Client: The target is a response regulator transcription factor from Pseudomonadota, possibly just one domain of it: MTTRLIGLADDYPVIIDALAGKLAQAGGFGVAFQARTGEQLLQALKDKPCELLVTDYSMKQGTLGGDGLAMVERVLRQCPGLKVVVFTMLSNRALFSQLTKLGVHGIVSKNDQMSEVLAAIRAIDANSAPPYCSPSVREQVAMPAVGNAPLQRLSPSEREVARLFAEGKTLDEIAAHLHRAKSTIATHKQNAMQKLGIANNADLICYAYEVGIV

The starting binder is a nanobody: EVQLVESGGGVVQPGGSLRLSCAASGFTISDGPMYWYRQAAGIERELIASIYISGRIDYVDSVKGRFTISRDNSENTMYLQMNSLRAEDTGLYYCAKPIEGFFVFDVQKNLDLLVWGQGTLVTVSS

The two are predicted to dock like this:
């Protein structure tokens, strides 16, 4: 019998406590650390070995690269033996596709039962082909392709315009910043939205923050 | 047209080494995950190694420590270095990638959602 050491990262203490409780109830698991920011997570990964990490995607108290896709990619690159389960409220198909391409081992929605985290861990231990997706994640990826296009489909110009727009710049300010005509900026923004399947400005801004380009 | 072409298979003695290649055309191998599968006679294809855009690599236990997956992005080619080969490693080796435009998860149970090469035969015998 081997105790599997699990790291937990979430900026809400109640989520960490509930996860730790579920692991204790299941037996055979130990909690290597609990982290509430990306900074604490990255430090804990250096100091305290664990075999698997359950992490939130959005930990808003962090510094640059302390959450989002940048944080997940950094964890995967810096900890090559670590299995990573993302436990998130987000329900964006484009996000799930990016997480899968990065090589996360599980994606579990906080809208599903917390027992789905245990299911992900069991699937990973059984060497099931990654990623494990909880039921709400599976349901989301079966929906039409609107808003599910990968970030990589954007040209560099389209990505930069989307980023600056999500930061709150007007099209005039972006045009001045990039030394381009306003009409060119508007075209890049429209093309980005069309490629992402996004129909309004609010959704574009939300997408940019959720996938971590802002 | 997306194509994957495996090469480098052959006959080798137990304990020997082979390096398999998977040449890709019609897409850029660094844009998504790539997989190696093995198929022994009478058995369905088994995922044995995965490489992701982050650089993360996974192996099944039976090959861990003996096999090394890698990519050369300048040659658009994926490799599988196979060391300390055993008789049970005998089989057809395939490279695979997800079909573009589909979200593919649980790649062992969704083989129909992958693009496959023709396979290269590895025989380990004395």
């Amino acid at each position: 019998m081997t105790t599997r050491l699990i790291g937990l990262a979430d900026d809400y203490p109640v989520i960490i406590d509930a996860l730790a409780g579920k692991l204790a109830q299941a037996g055979g698991f130990g909690v290597a650390f609990q982290a509430r920011t990306g900074e604490q997570l990255l430090q804990a990964l250096k100091d305290k070995p664990c075999e698997l990490l359950v992490t939130d995607y959005s930990m808003k108290q962090g510094t640059l690269g302390g959450d989002g896709l940048a944080m997940v990619e950094r964890v995967l690159r810096q900890c090559p033996g670590l299995k990573v389960v993302v436990f998130t409220m987000l329900s964006n198909r484009a996000l799930f596709s990016q997480l899968t391409k990065l090589g996360v081992h599980g994606i579990v929605s906080k809208n599903d039962q917390m027992s789905e985290v245990l299911a992900a861990i069991r699937a990973i231990d059984a060497n099931s082909a990654p990623p494990y997706c909880s039921p709400s994640v599976r349901e989301q990826v079966a929906m039409p392709a609107v808003g599910n296009a990968p970030l990589q489909r954007l040209s560099p110009s389209e990505r930069e315009v989307a980023r600056l727009f999500a930061e709150g710049k007007t099209l005039d300010e972006i045009a001045a910043h990039l030394h381009r005509a306003k009409s060119t900026i508007a075209t890049h923004k429209q093309n980005a939205m069309q490629k992402l399947g996004i129909a309004n400005n609010a959704d574009l801004i939300c997408y940019a923050y959720e996938v971590g380009i802002v | 047209e997306v194509q994957l072409v495996e090469s480098g298979g052959g006959v080798v003695q137990p304990g020997g080494s082979l390096r398999l290649s998977c040449a890709a055309s019609g897409f850029t191998i660094s844009d998504g995950p790539m997989y190696w599968y093995r198929q022994a006679a009478g058995i369905e294809r088994e995922l044995i190694a995965s490489i992701y855009i982050s650089g993360r690599i996974d192996y099944v236990d039976s090959v861990k420590g003996r096999f090394t997956i890698s990519r050369d992005n300048s040659e658009n080619t994926m490799y599988l270095q196979m060391n300390s080969l055993r008789a049970e490693d005998t089989g057809l080796y395939y490279c695979a990638k997800p079909i573009e435009g589909f979200f593919v998860f649980d790649v062992q149970k969704n083989l129909d959602l992958l693009v496959w090469g023709q396979g290269t035969l590895v025989t380990v015998s004395s």

Where do they meet?

Consultant: The binder's CDR2 loop lies against target K101, L102 and G103, with L76 and H105 alongside, and P33 of CDR1 also touches K101. From CDR3, F103 and F105 reach a patch around target V141. Every structure and binding verdict here comes from computation, not experiment. Numbering runs sequentially along each chain rather than following an antibody scheme.

Client: Do the binder edits P33->G and R56->K undermine what the starting design does well?

Consultant: Yes, predicted binding is weaker. Originally, P33 rests against target K101, while R56 in CDR2 hydrogen-bonds to target H105 and the P80 backbone. The variant has no reliable placement. Glycine may loosen CDR1, and lysine offers fewer hydrogen bonds than arginine, but their effects cannot be separated. The start remains the current lead.

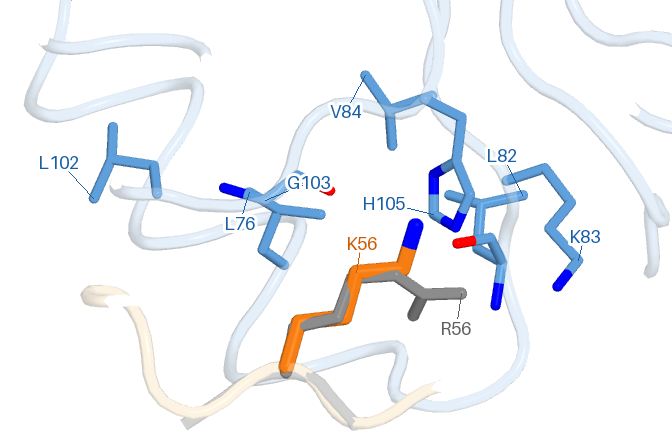
R56->K overlaid on the earlier pose near target K83 and H105, with the old side chain gray, the new one orange and target residues blue. Dashes in these pictures mark polar contacts in a single prediction; the text follows the consensus of the predictions, so the two can differ.

Client: True or false: F105->H in CDR3 strengthens binding.

Consultant: False; it is predicted to weaken. F105 nestles against target P131, C133, R138 and V141, and with histidine no convincing complex emerges. A smaller, more polar ring probably suits this largely nonpolar patch less well.

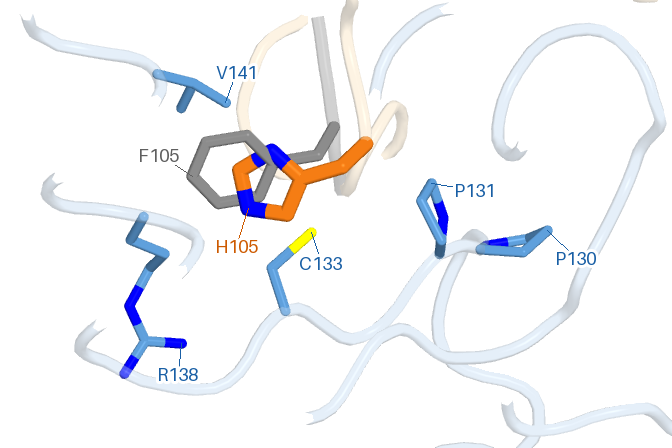
F105->H overlaid near target P131, C133 and V141.

Client: Assume E100->P and F103->L go into CDR3. Is binding predicted to drop?

Consultant: Yes, it is. Binder E100 has no stable contact, whereas F103 lies against target R93, S97 and V141. The variant's position is uncertain. Proline could distort the loop, or leucine could cover too little surface.

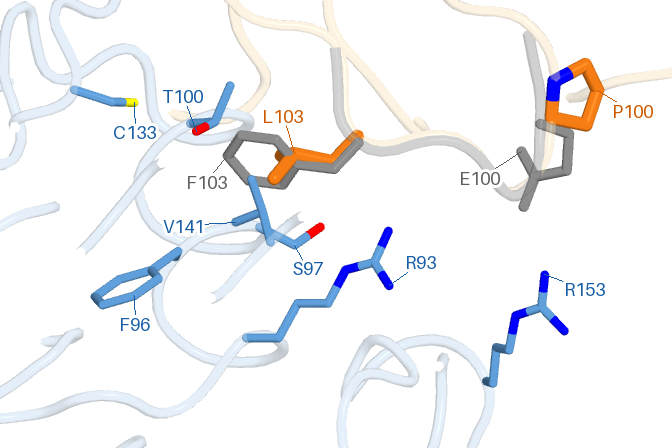
E100->P and F103->L overlaid near target R93, S97 and V141.

Client: Does G32->D in CDR1 undermine the current lead?

Consultant: No, it builds on it, with a large predicted gain. Glycine makes no lasting contact, but aspartate forms a salt bridge with target K101. Pairing the charge of a lysine that the binder already surrounds plausibly explains the gain. Binder F102 also picks up target P150, and binder F103 picks up C133. This variant becomes the current lead.

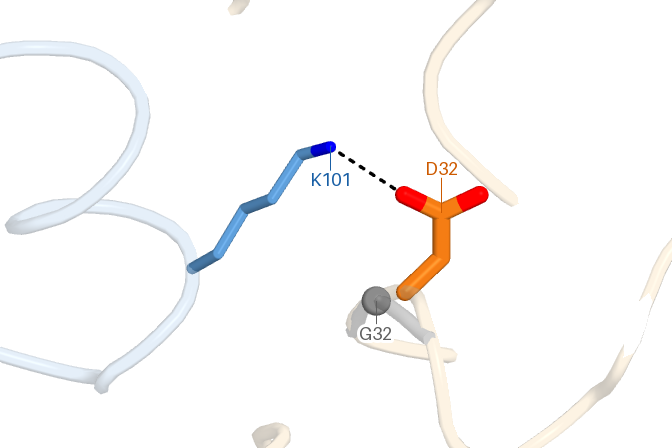
G32->D beside target K101, with the old binder overlaid on the new pose.

Client: True or false: F102->N in CDR3 tightens binding.

Consultant: False; predicted binding is essentially unchanged. F102 touches target M143, P144 and P150, while asparagine holds on to nothing, and binder I99 loses target Q152. The contacts do not explain why this costs so little. F102 stays.

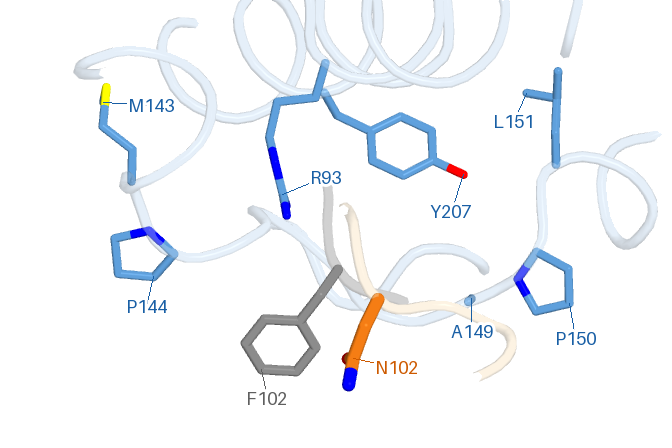
F102->N near target M143, P144 and P150.

Client: Suppose Y52->Q is introduced in CDR2. Is binding expected to fall?

Consultant: Yes, steeply. Y52 lies across target K101, L102 and G103, and with glutamine the binder cannot be placed with confidence. The broad ring likely provides a flat packing surface that a flexible, polar side chain cannot replace.

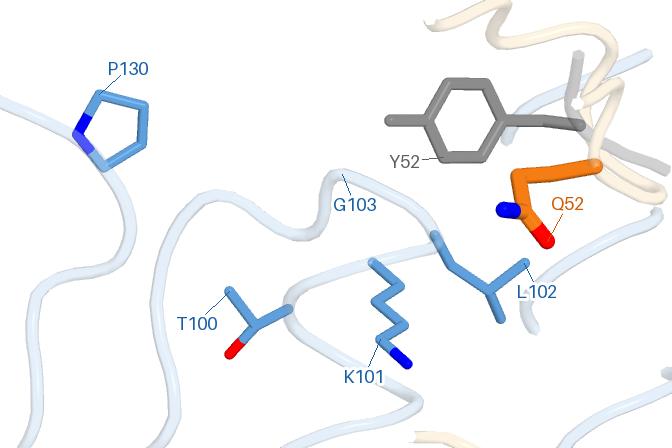
Y52->Q near target K101, L102 and G103.

Client: Does D58->R in CDR2 undercut what the current lead does well?

Consultant: No, predicted binding improves. Aspartate only grazes target H105 and P130. Arginine hydrogen-bonds to the side chain and backbone of target N127 and lies along A129 and P130, so its reach seems to suit this loop. The pose shifts too: the backbone of binder Y59 bonds to target N127, while binder R56 trades its bond to target H105 for one to the L76 backbone. R58 joins D32 in the current lead.

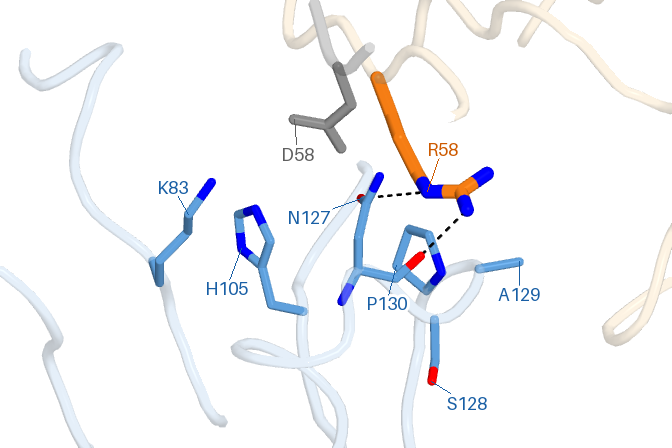
D58->R near target N127, A129 and P130.

Client: True or false: S54->D in CDR2 strengthens binding.

Consultant: False; modelled binding is far weaker. Serine tucks against target L76 and L102 and hydrogen-bonds to the L102 backbone. The variant has no dependable pose, probably because aspartate cannot donate that bond and brings a charge between leucines.

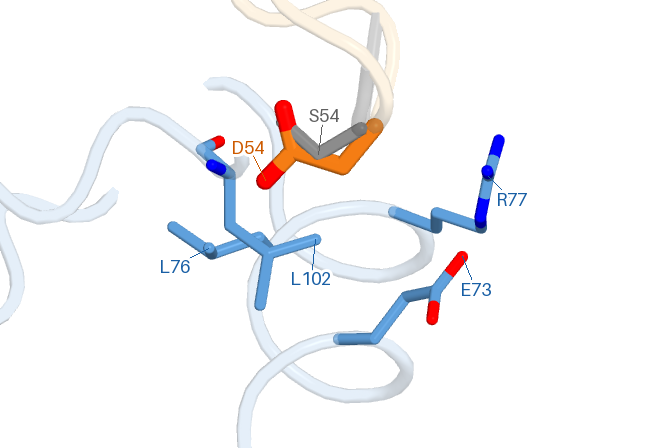
S54->D overlaid near target L76 and L102.

Client: Assume R56->M in CDR2 comes with V115->T in CDR3. Does predicted binding drop?

Consultant: No, it stays level. R56 hydrogen-bonds to the backbone of target L76, C79 and L82, whereas methionine leans on target G103 and H105. Binder position 115 has no stable contact either way. New packing, including some rearrangement in CDR3, may offset the lost bonds. Neither edit is kept.

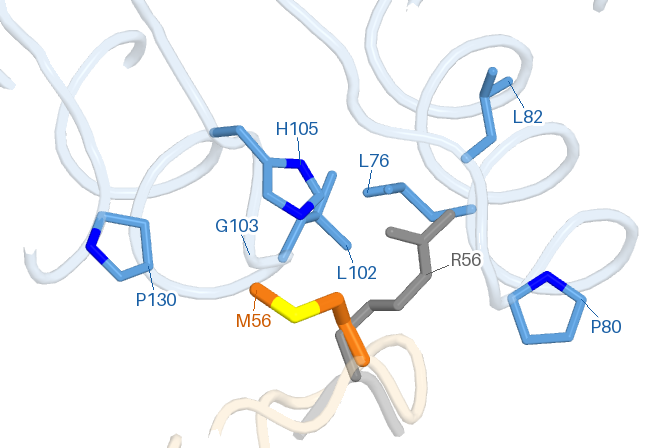
R56->M near target L76, G103 and H105.

Client: Does F105->W undermine the current lead?

Consultant: No, it is predicted to keep pace. F105 now touches target F96, S97 and V141, while tryptophan meets C133, R138 and V141. Given the histidine result, the position seems to prefer a hydrophobic ring, with room for a larger one. F105 stays.

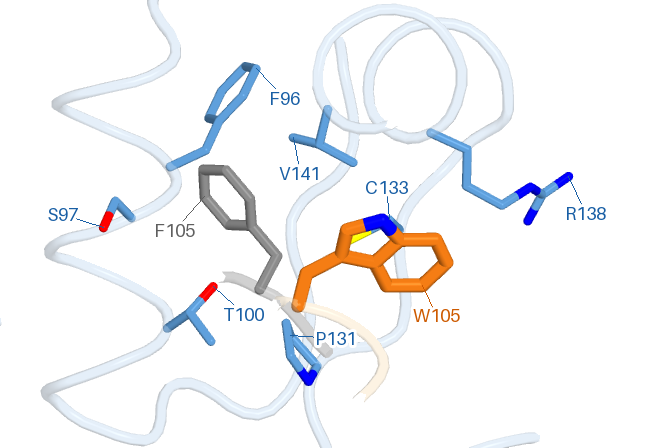
F105->W near target C133, R138 and V141.

Client: True or false: I53->Y with S54->W in CDR2 improves binding.

Consultant: False; the prediction is much worse. Binder I53 and S54 fit closely against target L102, and the I53 backbone hydrogen-bonds to target R77 and K101. No credible pose remains. Two bulky rings probably crowd this close approach, though either alone might be responsible.

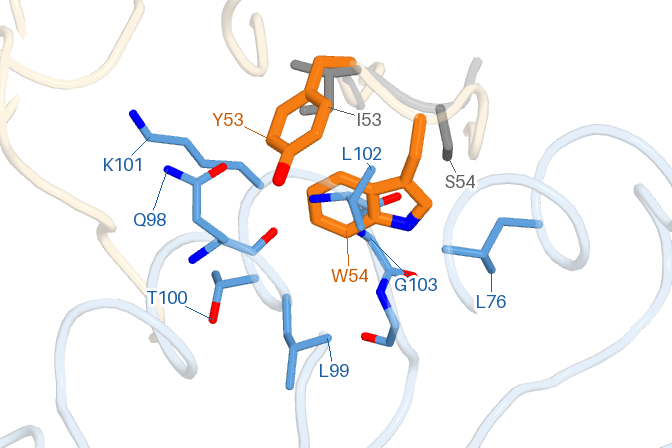
I53->Y and S54->W overlaid near target L76, K101 and L102.

Client: If D32->S is introduced, is binding predicted to drop?

Consultant: Yes, sharply. Serine cannot reproduce the salt bridge to target K101, and the binder's placement becomes uncertain. Being small and polar is apparently no substitute for a negative charge.

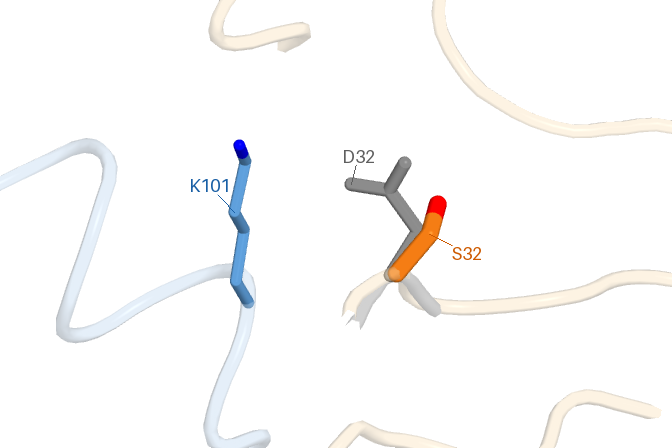
D32->S overlaid near target K101.

Client: Do R56->T in CDR2 and D112->W in CDR3 undermine the current lead?

Consultant: No, together they improve predicted binding. Threonine gives up arginine's bonds to the target backbone and only brushes the surface. Where D112 has no stable contact, tryptophan settles against target M143 and P150, and binder F103 gains target G212. The added hydrophobic packing is a plausible cause, but neither edit appears alone. Both enter the current lead.

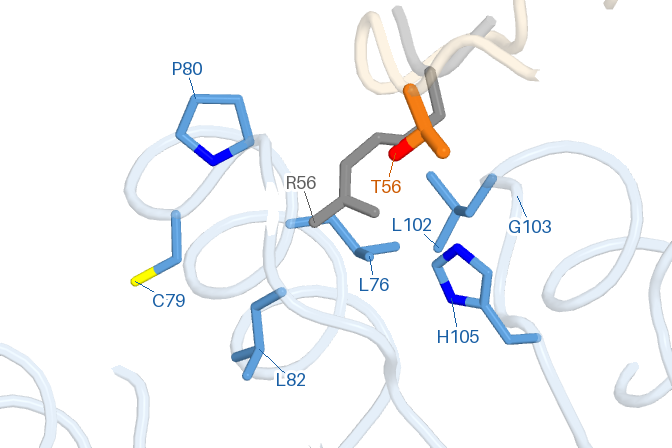
R56->T near target L76, L102 and H105.

Client: True or false: D32->T strengthens binding.

Consultant: False; computed binding is far weaker. The salt bridge to target K101 disappears, and threonine finds no steady partner. The pose shifts, separating binder I99 from target Q152 and binder F102 from target V211. Glycine, serine and threonine all trail aspartate widely, which points to its charge.

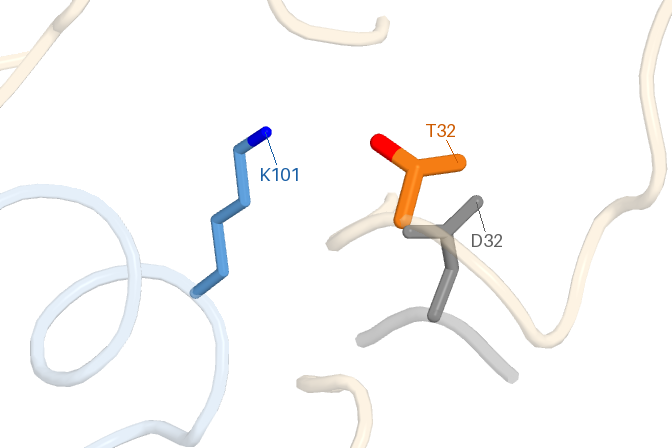
D32->T beside target K101.

Client: Assume S54->Q and F103->E are made together. Is binding expected to fall?

Consultant: Yes, a long way. S54 sits snugly by target L76 and L102, and F103 contacts target R93, A94, S97, V211 and G212. The variant yields no trustworthy pose. Glutamine may be too long, and glutamate sacrifices aromatic packing, but the blame cannot be divided.

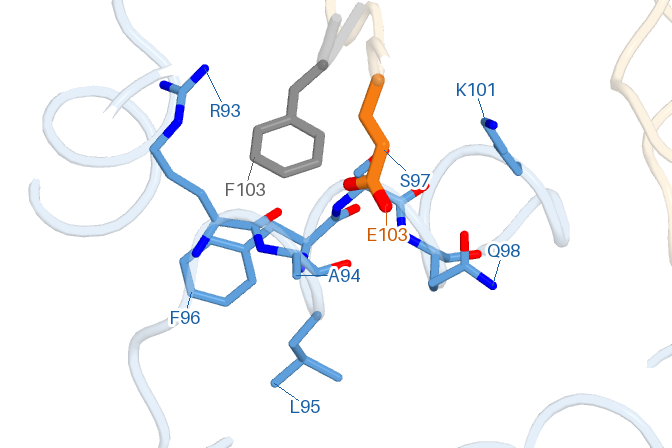
F103->E overlaid near target R93, A94 and S97.

Client: Does R58->V undercut the current lead?

Consultant: Yes, it weakens predicted binding. Valine still touches target P130 but loses arginine's hydrogen bonds to N127, and binder Y59 loses its bond there too. Packing alone seems insufficient at this loop.

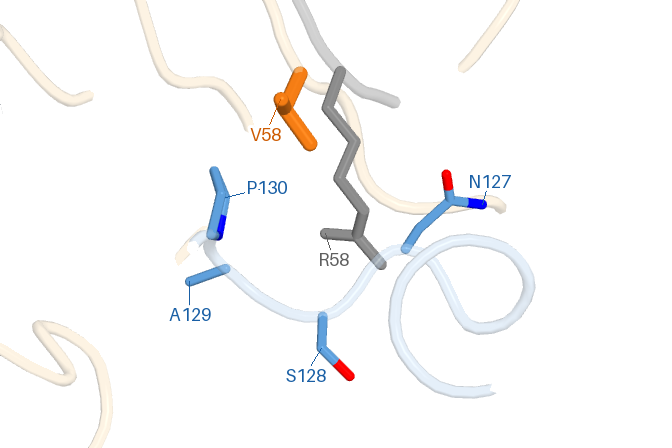
R58->V near target N127 and P130.

Client: True or false: I99->P with F103->L in CDR3 tightens binding.

Consultant: False; it is predicted to weaken. I99 rests on target Q152, which proline hardly reaches. At binder position 103, leucine keeps target R93 and S97 but loses A94, V211 and G212. Binder W112 also swaps target M143 for Y207. Both variants containing L103 fare worse, but each also adds a proline, so leucine's own cost is unresolved.

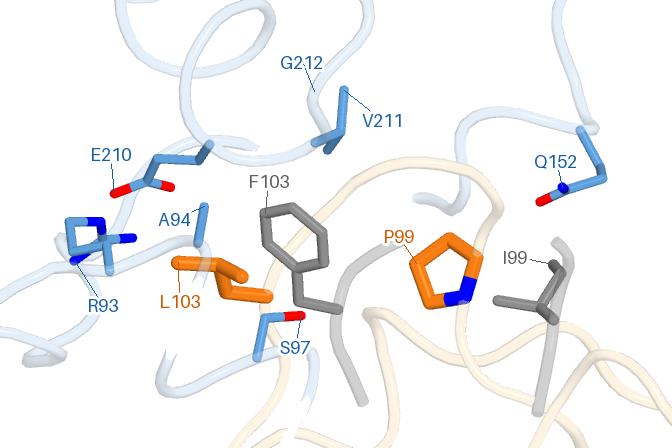
I99->P and F103->L near target R93, Q152 and V211.

Client: Suppose R58->D and W112->D go in. Is binding predicted to drop?

Consultant: Yes, greatly. The edits remove arginine's bonds to target N127 and tryptophan's packing against target M143 and P150, leaving no reliable pose. An earlier lead does dock with both aspartates, but it has R56 rather than T56, so that arginine may matter more when these contacts are absent.

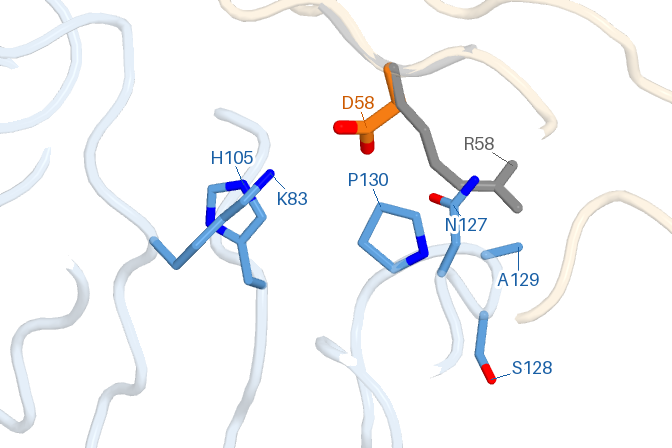
R58->D overlaid near target N127, A129 and P130.

Client: Which design ranks highest overall?

Consultant: The one carrying G32->D, R56->T, D58->R and D112->W. It has a confidently modelled interface and is predicted to bind far better than the start.

Its sequence is: EVQLVESGGGVVQPGGSLRLSCAASGFTISDDPMYWYRQAAGIERELIASIYISGTIRYVDSVKGRFTISRDNSENTMYLQMNSLRAEDTGLYYCAKPIEGFFVFDVQKNLWLLVWGQGTLVTVSS

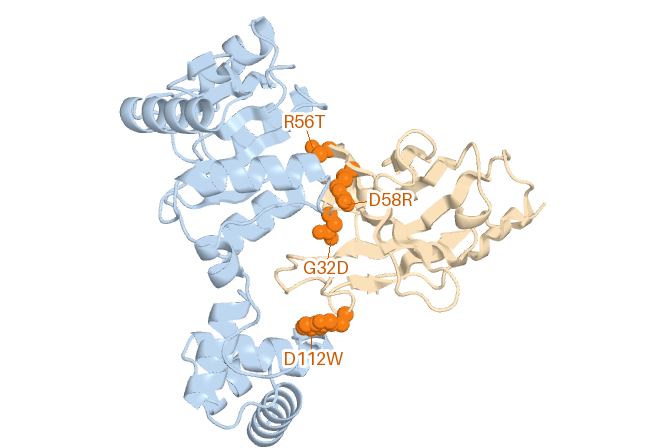
The whole final complex, with the target pale blue, the binder pale orange and side chains that differ from the start as orange spheres.

Client: What does this target want from a binder?

Consultant: The predictions favor a close fit around target K101 and L102. On the binder, that means aspartate at 32 to pair with the lysine, an aromatic ring at 52, and I53 beside a small hydrogen-bond donor at 54. They also favor arginine at binder position 58, long enough to bond with target N127.

In CDR3 they favor hydrophobic rings: F103 against the target helix bearing R93 and S97, phenylalanine or tryptophan at 105 near target V141, and W112 against target M143 and P150. The evidence for binder positions 53, 103 and 112 comes only from paired edits. Position 102 looks more forgiving, as does 56 when the other contacts are in place.

The predictions argue against a neutral residue at binder position 32, glutamine at 52, charge or probably bulk at 54, a short side chain at 58 and histidine at 105. New prolines in CDR3 also deserve caution.